# Design review: a minibinder against YtrA

The target was the bacterial HTH-type transcriptional repressor YtrA.

Target sequence: MQNFNDIPGSDNGSGNGSSSGEGIRHDGSERGGNGSAGSDDAIVFRVDETSDLPIWAQLRNRIAYLIRTGRFKAGDQLPSVRSLAAEARINYNTVAKAYRDLELSGFIVSVRGRGMFVQKNVAASSAEEEAIDALVESCIKQYRARGMAYREVRERMTGIVDELERKAREAEEEKRDYATV

Starting binder: PEDPAAAAQELFADSLDNPEIDEQDAIENFEYARRWYAEDDPEFDAEFRRGFEEILREFRRRR

Modelled complex:
Amino acid sequence: MQNFNDIPGSDNGSGNGSSSGEGIRHDGSERGGNGSAGSDDAIVFRVDETSDLPIWAQLRNRIAYLIRTGRFKAGDQLPSVRSLAAEARINYNTVAKAYRDLELSGFIVSVRGRGMFVQKNVAASSAEEEAIDALVESCIKQYRARGMAYREVRERMTGIVDELERKAREAEEEKRDYATV
Amino acid sequence: PEDPAAAAQELFADSLDNPEIDEQDAIENFEYARRWYAEDDPEFDAEFRRGFEEILREFRRRR
Repeated sequence: MQNFNDIPGSDNGSGNGSSSGEGIRHDGSERGGNGSAGSDDAIVFRVDETSDLPIWAQLRNRIAYLIRTGRFKAGDQLPSVRSLAAEARINYNTVAKAYRDLELSGFIVSVRGRGMFVQKNVAASSAEEEAIDALVESCIKQYRARGMAYREVRERMTGIVDELERKAREAEEEKRDYATV
Repeated sequence: PEDPAAAAQELFADSLDNPEIDEQDAIENFEYARRWYAEDDPEFDAEFRRGFEEILREFRRRR
């Protein structure tokens, strides 16, 4: 006989009155031993309202990136579906779909009664990322051909990243509305 | 809760208003969750499936 509290992705933390707002914090990291990366980017996911990708794909790609770069290591436990959905303020079923795709793609495995864990032997990069890197290299070469020094290319690319990040933040702020009491 | 049909409603009803989740996605998410809870408990499984089938019927009705 199964206890409903054992649903995969369920988080049994004391879910109310808590100071941090609903169990799992994704804005920073606690470090101490197993299971958690030590960087600010290891936990935080923000929806990019300017992206053409659906939210589940953005989340799937973010987690895959963290696994491939080693910020989530083989055997590390991911947050539960419910906990991540609450922290990121996205629909439970959107997170479930992202996790299901990650498992089908070989990034994570579901262990009944335990949760979701990072698989062994995940490649450090994918053919898709290599193709993107080649496009970026091509863009850099074109800037160089137009007379830019590498320092100037770096400054321009940084400015482009900063602008995209600002637009994403503004879109999120417009969505959130001020009054949520 | 101890009511498996209500548990299915709690988890999957939001699929109806989620533009990222179509009927097939809802089915696959359900079957994924079912393996965690219902595989070894036929009575639970039957009720969990009944709760989800109401949602599936609503997907099909909205077509």

Every structure and every effect on binding described here was computed rather than measured.

Step 1. Changing the binder's glutamate 28 to proline, tyrosine 32 to phenylalanine and arginine 35 to alanine greatly weakened the predicted interaction relative to the starting design, the initial reference. Glu28 had formed a salt bridge with target Arg100, and Tyr32 had hydrogen-bonded to target Glu103 and Ser110. The variant could not be placed reliably. Proline may have disrupted the binder's second helix, but its effect was not isolated.

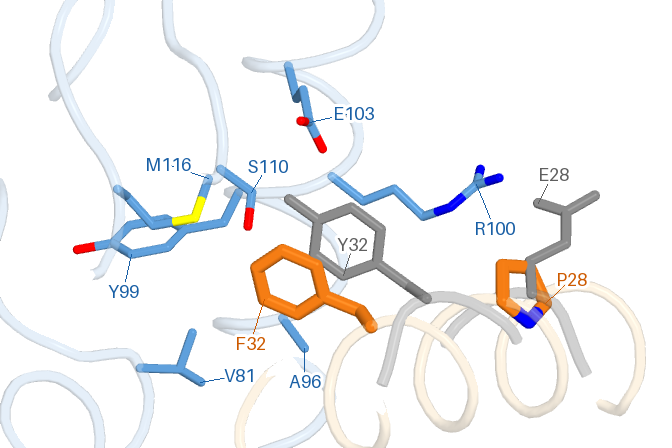
Tyrosine 32 to phenylalanine and glutamate 28 to proline near target Arg100 and Glu103, with old side chains gray, new ones orange and target residues blue. In every panel, a dashed line is a polar contact in that particular model; the text follows the consensus of the predictions, so the two can differ.

Step 2. Against the reference, alanine 7 to lysine with asparagine 29 to aspartate was predicted to make a far poorer binder. Ala7 had rested against target Phe4, while Asn29 had hydrogen-bonded to target Arg100 and the Asn93 backbone. No dependable complex emerged. Aspartate lacks asparagine's hydrogen-bond donor, a plausible cause, though the lysine may have contributed.

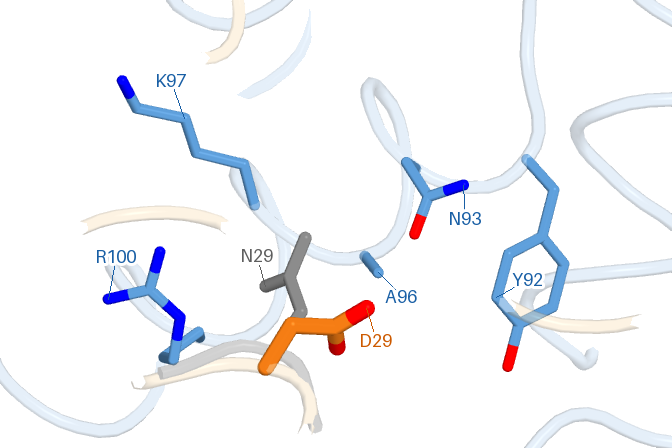
Asparagine 29 to aspartate, overlaid on the reference pose near target Asn93 and Arg100.

Step 3. The computed verdict on serine 15 to alanine with tryptophan 36 to glutamine was much improved binding, and this variant became the reference. Ala15 lay against target Asn93 where serine had made a hydrogen bond. Gln36 only grazed the region around target Ser110 and Arg112 that tryptophan had covered. Elsewhere, binder Asp14 gained a backbone hydrogen bond to target Asn91, and Tyr32 met target Tyr99. Removing the bulky ring may have let the binder settle better, but neither change was tested alone.

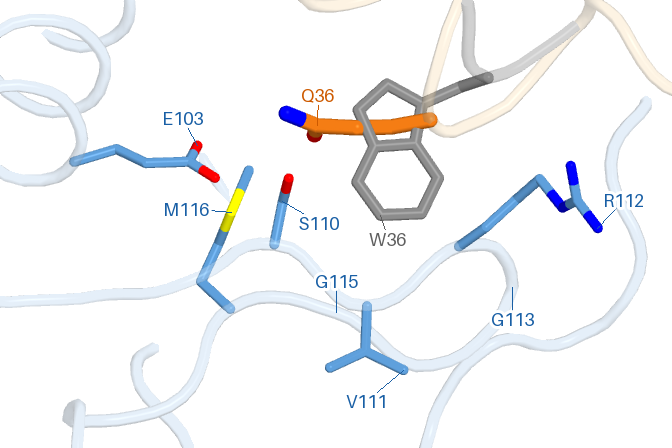
Tryptophan 36 to glutamine beside target Ser110, Val111 and Arg112.

Step 4. Asparagine 29 to valine sharply weakened predicted binding. Asn29 had hydrogen-bonded to target Asn93, Lys97 and Arg100, and without it the binder had no credible placement. Valine's branched, nonpolar side chain can make none of those bonds, which probably explained the loss.

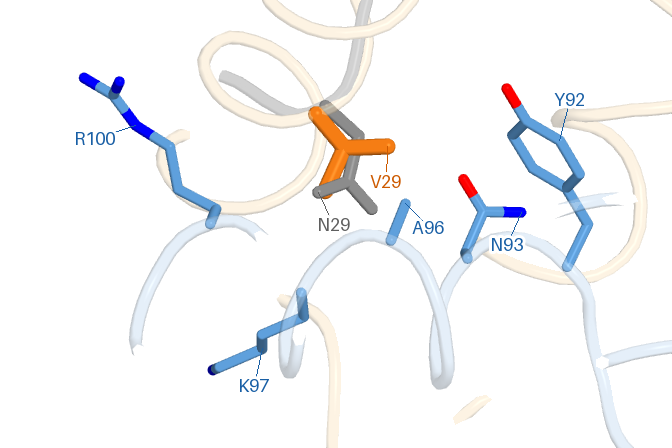
Asparagine 29 to valine among target Asn93, Ala96, Lys97 and Arg100.

Step 5. For this binder, glutamate 2 to leucine, tyrosine 32 to aspartate and alanine 33 to isoleucine severely hindered modelled binding. The variant's pose was uncertain. Glu2 and Ala33 had made little or no contact, whereas Tyr32 had lain against target Tyr99, Arg100 and Met116, making the loss of its ring the likeliest cause.

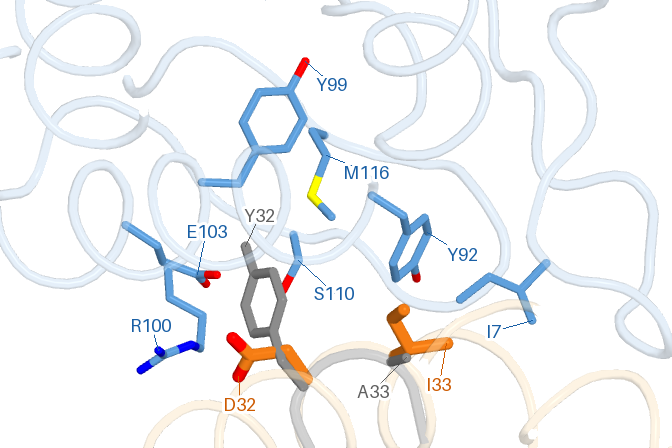
Tyrosine 32 to aspartate and alanine 33 to isoleucine, overlaid on the reference pose near target Tyr92, Tyr99 and Met116.

Step 6. With tyrosine 32 to aspartate alone, the predicted interaction lost much of its strength against the reference. Again no reliable complex formed, so this change sufficed for a large loss. It probably removed useful aromatic packing while bringing a negative charge near target Glu103.

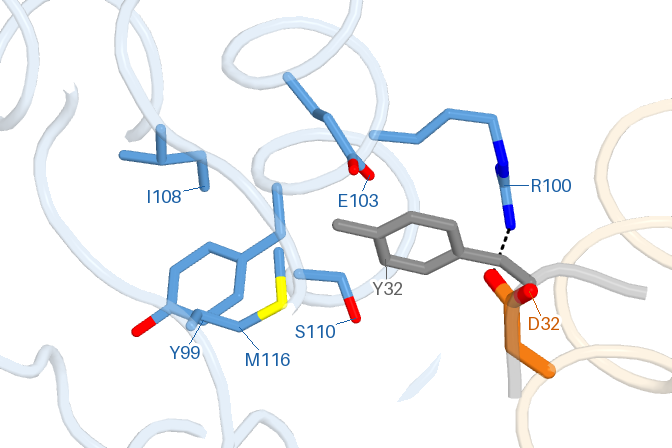
Tyrosine 32 to aspartate near target Tyr99, Glu103 and Met116.

Step 7. Glutamate 20 to aspartate was predicted to leave a poorer binder than the reference. From the binder's loop, Glu20 had contacted target Pro54, Ile55 and Trp56 and hydrogen-bonded to the backbone of the latter two. Asp20 kept only Pro54, the pose shifted, and binder Tyr37 lost contact with target Ile7. The charge was the same, so the shorter side chain apparently lacked the reach.

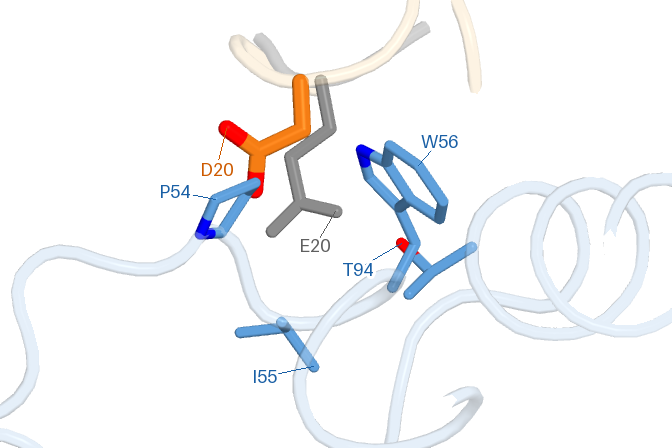
Glutamate 20 to aspartate beside target Pro54, Ile55 and Trp56.

Step 8. For tyrosine 32 to phenylalanine, the computed verdict was improved binding, and the change was carried into the reference. The ring stayed against target Tyr99, Arg100 and Met116, while the hydrogen bond to Glu103 disappeared with the hydroxyl. That bond may not have repaid the cost of taking a polar group out of water.

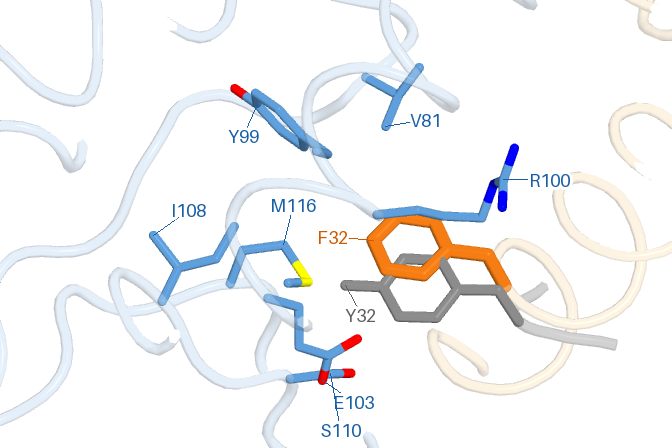
Tyrosine 32 to phenylalanine among target Tyr99, Arg100, Glu103 and Met116.

Step 9. Phenylalanine 12 to valine, isoleucine 27 to leucine and glutamate 28 to alanine together greatly weakened predicted binding. Val12 lost the contact Phe12 had made with target Tyr92, and Ala28 touched target Arg100 without a salt bridge. Position 27 made no lasting contact either way. Despite some gains elsewhere, binder Ala15 and Glu20 also lost contacts. The missing ring and charge were both plausible causes.

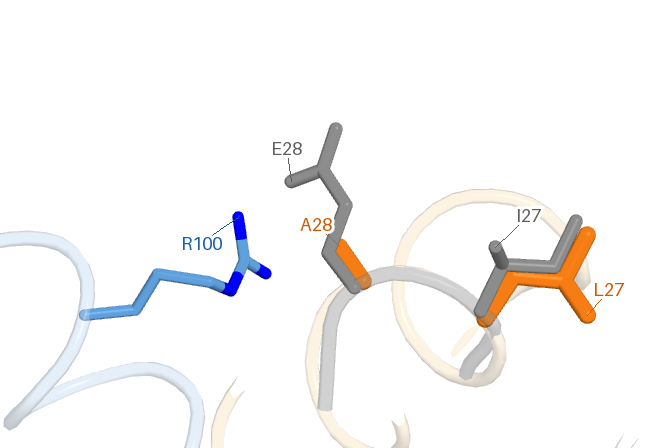
Glutamate 28 to alanine and isoleucine 27 to leucine, with target Arg100.

Step 10. In this binder, asparagine 29 to glutamine strongly hindered modelled binding. Asn29 had bonded to target Asn93 and Arg100 while sitting against Ala96, and the variant yielded no trustworthy pose. Glutamine carries the same amide one carbon farther out, suggesting that length mattered here as well as chemistry.

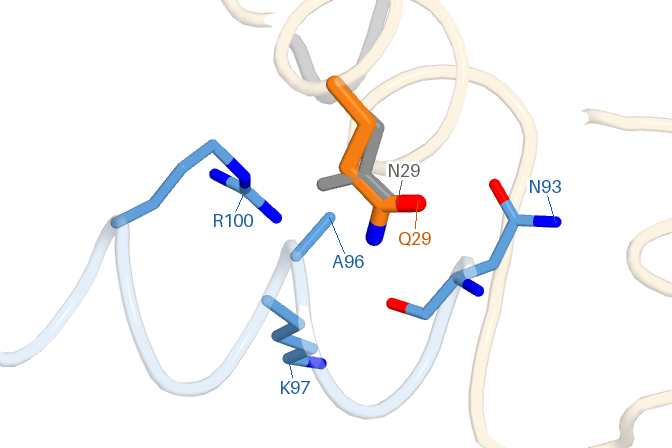
Asparagine 29 to glutamine, overlaid on the reference pose near target Asn93, Ala96 and Arg100.

Step 11. With alanine 7 to leucine, aspartate 14 to glycine and alanine 26 to leucine, the predicted interaction gained strength, and all three changes entered the reference. Leu7 brushed target Arg82, Leu26 brushed target Asn93, and Gly14 kept the backbone bond to target Asn91. Elsewhere, binder Glu2 gained a salt bridge to target Arg82, Phe32 reached target Ser110, and Arg35 bonded backbone to backbone with target Gly113. The benefit may have been indirect and could not be assigned to one change.

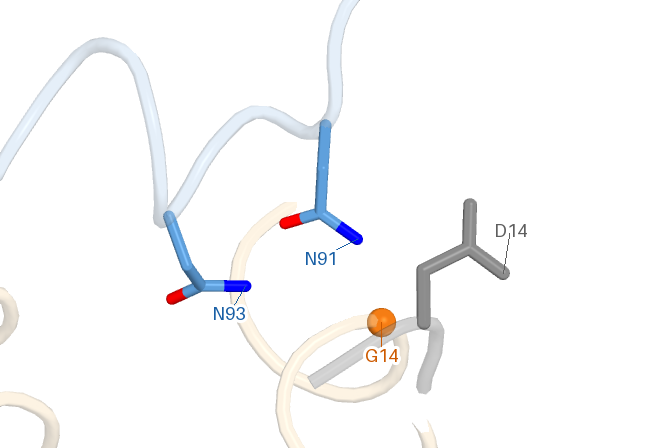
Aspartate 14 to glycine near target Asn91 and Asn93.

Step 12. Against the reference, glutamate 28 to aspartate, phenylalanine 32 to tryptophan and glutamine 36 to phenylalanine were predicted to give a poorer binder. Asp28 kept the salt bridge to target Arg100, and Trp32 traded target Ser110 for Val81 and a hydrogen bond to Glu103. Gln36 had by now been bonding to target Ser110 and the backbone of Val111, Arg114 and Gly115. Phe36 offered only packing there, possibly the main cost.

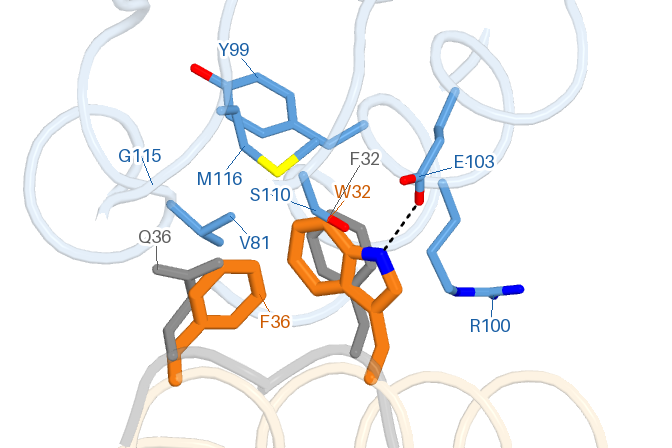
Glutamine 36 to phenylalanine and phenylalanine 32 to tryptophan near target Glu103, Ser110 and Met116.

Step 13. The computed verdict on proline 1 to asparagine, glutamate 20 to lysine and glutamate 39 to threonine was far worse binding. The variant found no convincing position on the target. Pro1 and Glu39 had made little or no contact, so suspicion fell on Lys20, which cannot accept the hydrogen bonds that glutamate took from the backbone of target Ile55 and Trp56.

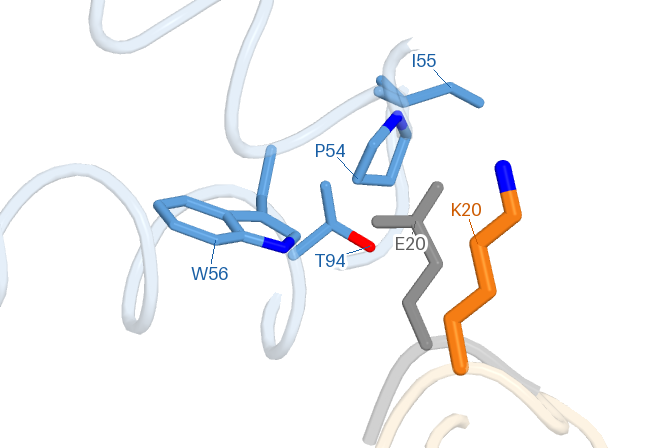
Glutamate 20 to lysine, overlaid on the reference pose beside target Pro54, Ile55 and Trp56.

Step 14. Glutamine 9 to glutamate, leucine 16 to proline and glutamate 28 to leucine left predicted binding about unchanged, and the reference stood. Positions 9 and 16 had no persistent target contact before or after. Leu28 lay against target Arg100 without the salt bridge, and binder Gly14, Ala15 and Gln36 also lost contacts. The bridge thus seemed dispensable, at least in this combination.

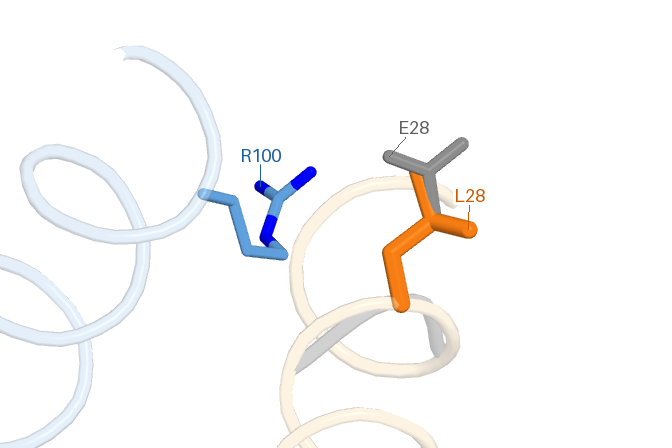
Glutamate 28 to leucine beside target Arg100.

Step 15. For this binder, glycine 14 to aspartate, glutamate 28 to leucine and asparagine 29 to aspartate greatly hindered modelled binding. Asp14 kept the backbone bond to target Asn91, and Leu28 again lacked the salt bridge. Asp29 formed its own with target Arg100 and hydrogen-bonded to Asn93, but no longer to that residue's backbone. Binder Leu11 and Glu20 lost backbone bonds too. Since Asp14 and Leu28 had each been tolerated before, Asp29 was the likeliest cause.

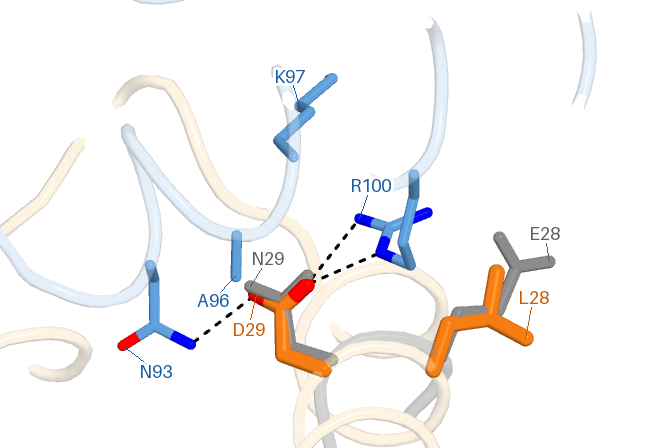
Asparagine 29 to aspartate and glutamate 28 to leucine near target Asn93, Ala96 and Arg100.

Step 16. With glutamate 28 to lysine and phenylalanine 32 to tyrosine, the predicted interaction fell far below that of the reference. Lys28 put a positive charge beside target Arg100, and Tyr32 regained the bond to target Glu103 but lost Met116. Binder Arg35 and Gln36 also lost hydrogen bonds. Charge repulsion probably added to the cost of reversing step 8.

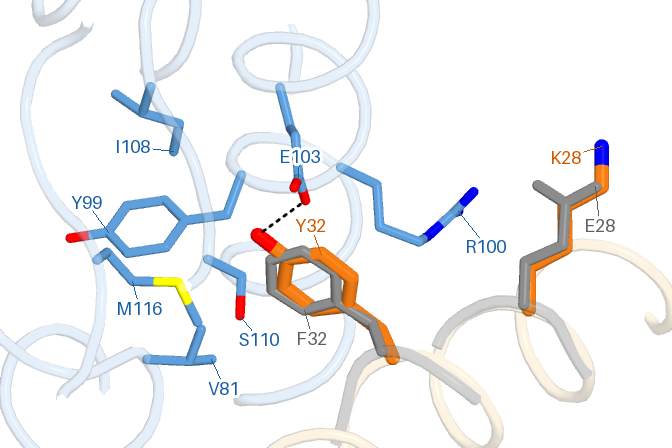
Phenylalanine 32 to tyrosine and glutamate 28 to lysine near target Arg100, Glu103 and Met116.

The best design overall came from step 11 and was predicted to bind far better than the start. It carried Leu7, Gly14, Ala15, Leu26, Phe32 and Gln36.

Final binder: PEDPAALAQELFAGALDNPEIDEQDLIENFEFARRQYAEDDPEFDAEFRRGFEEILREFRRRR

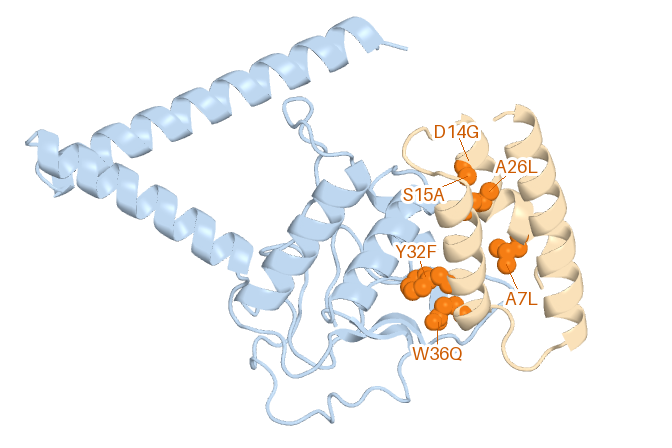
The final complex, with the target pale blue, the binder pale orange and side chains that differ from the start as orange spheres.

The predictions most clearly favored three binder residues, each tested by single changes. Position 20 called for glutamate, long enough to reach the backbone of target Ile55 and Trp56. Position 29 called for asparagine, a short amide linking the target's Asn93 backbone and Arg100. Position 32 did best with phenylalanine, a nonpolar ring against target Tyr99, Arg100 and Met116.

Combined changes gave weaker support to Phe12 against target Tyr92, a small Ala15 against target Asn93, and Gln36 as a hydrogen-bonding partner for the target's Ser110 to Gly115 stretch. Position 28 accepted glutamate or leucine beside target Arg100. Binder Leu11, Asn18, Ile21 and Asp25 also lined the interface but were never varied.

The predictions argued against shortening Glu20, replacing Asn29 even with a close relative, or putting aspartate at position 32. Less directly, they disfavored lysine at 20 or 28, proline at 28 and a bulky aromatic at 36. Preserving hydrogen bonds to the target's backbone appeared to matter more than adding a salt bridge.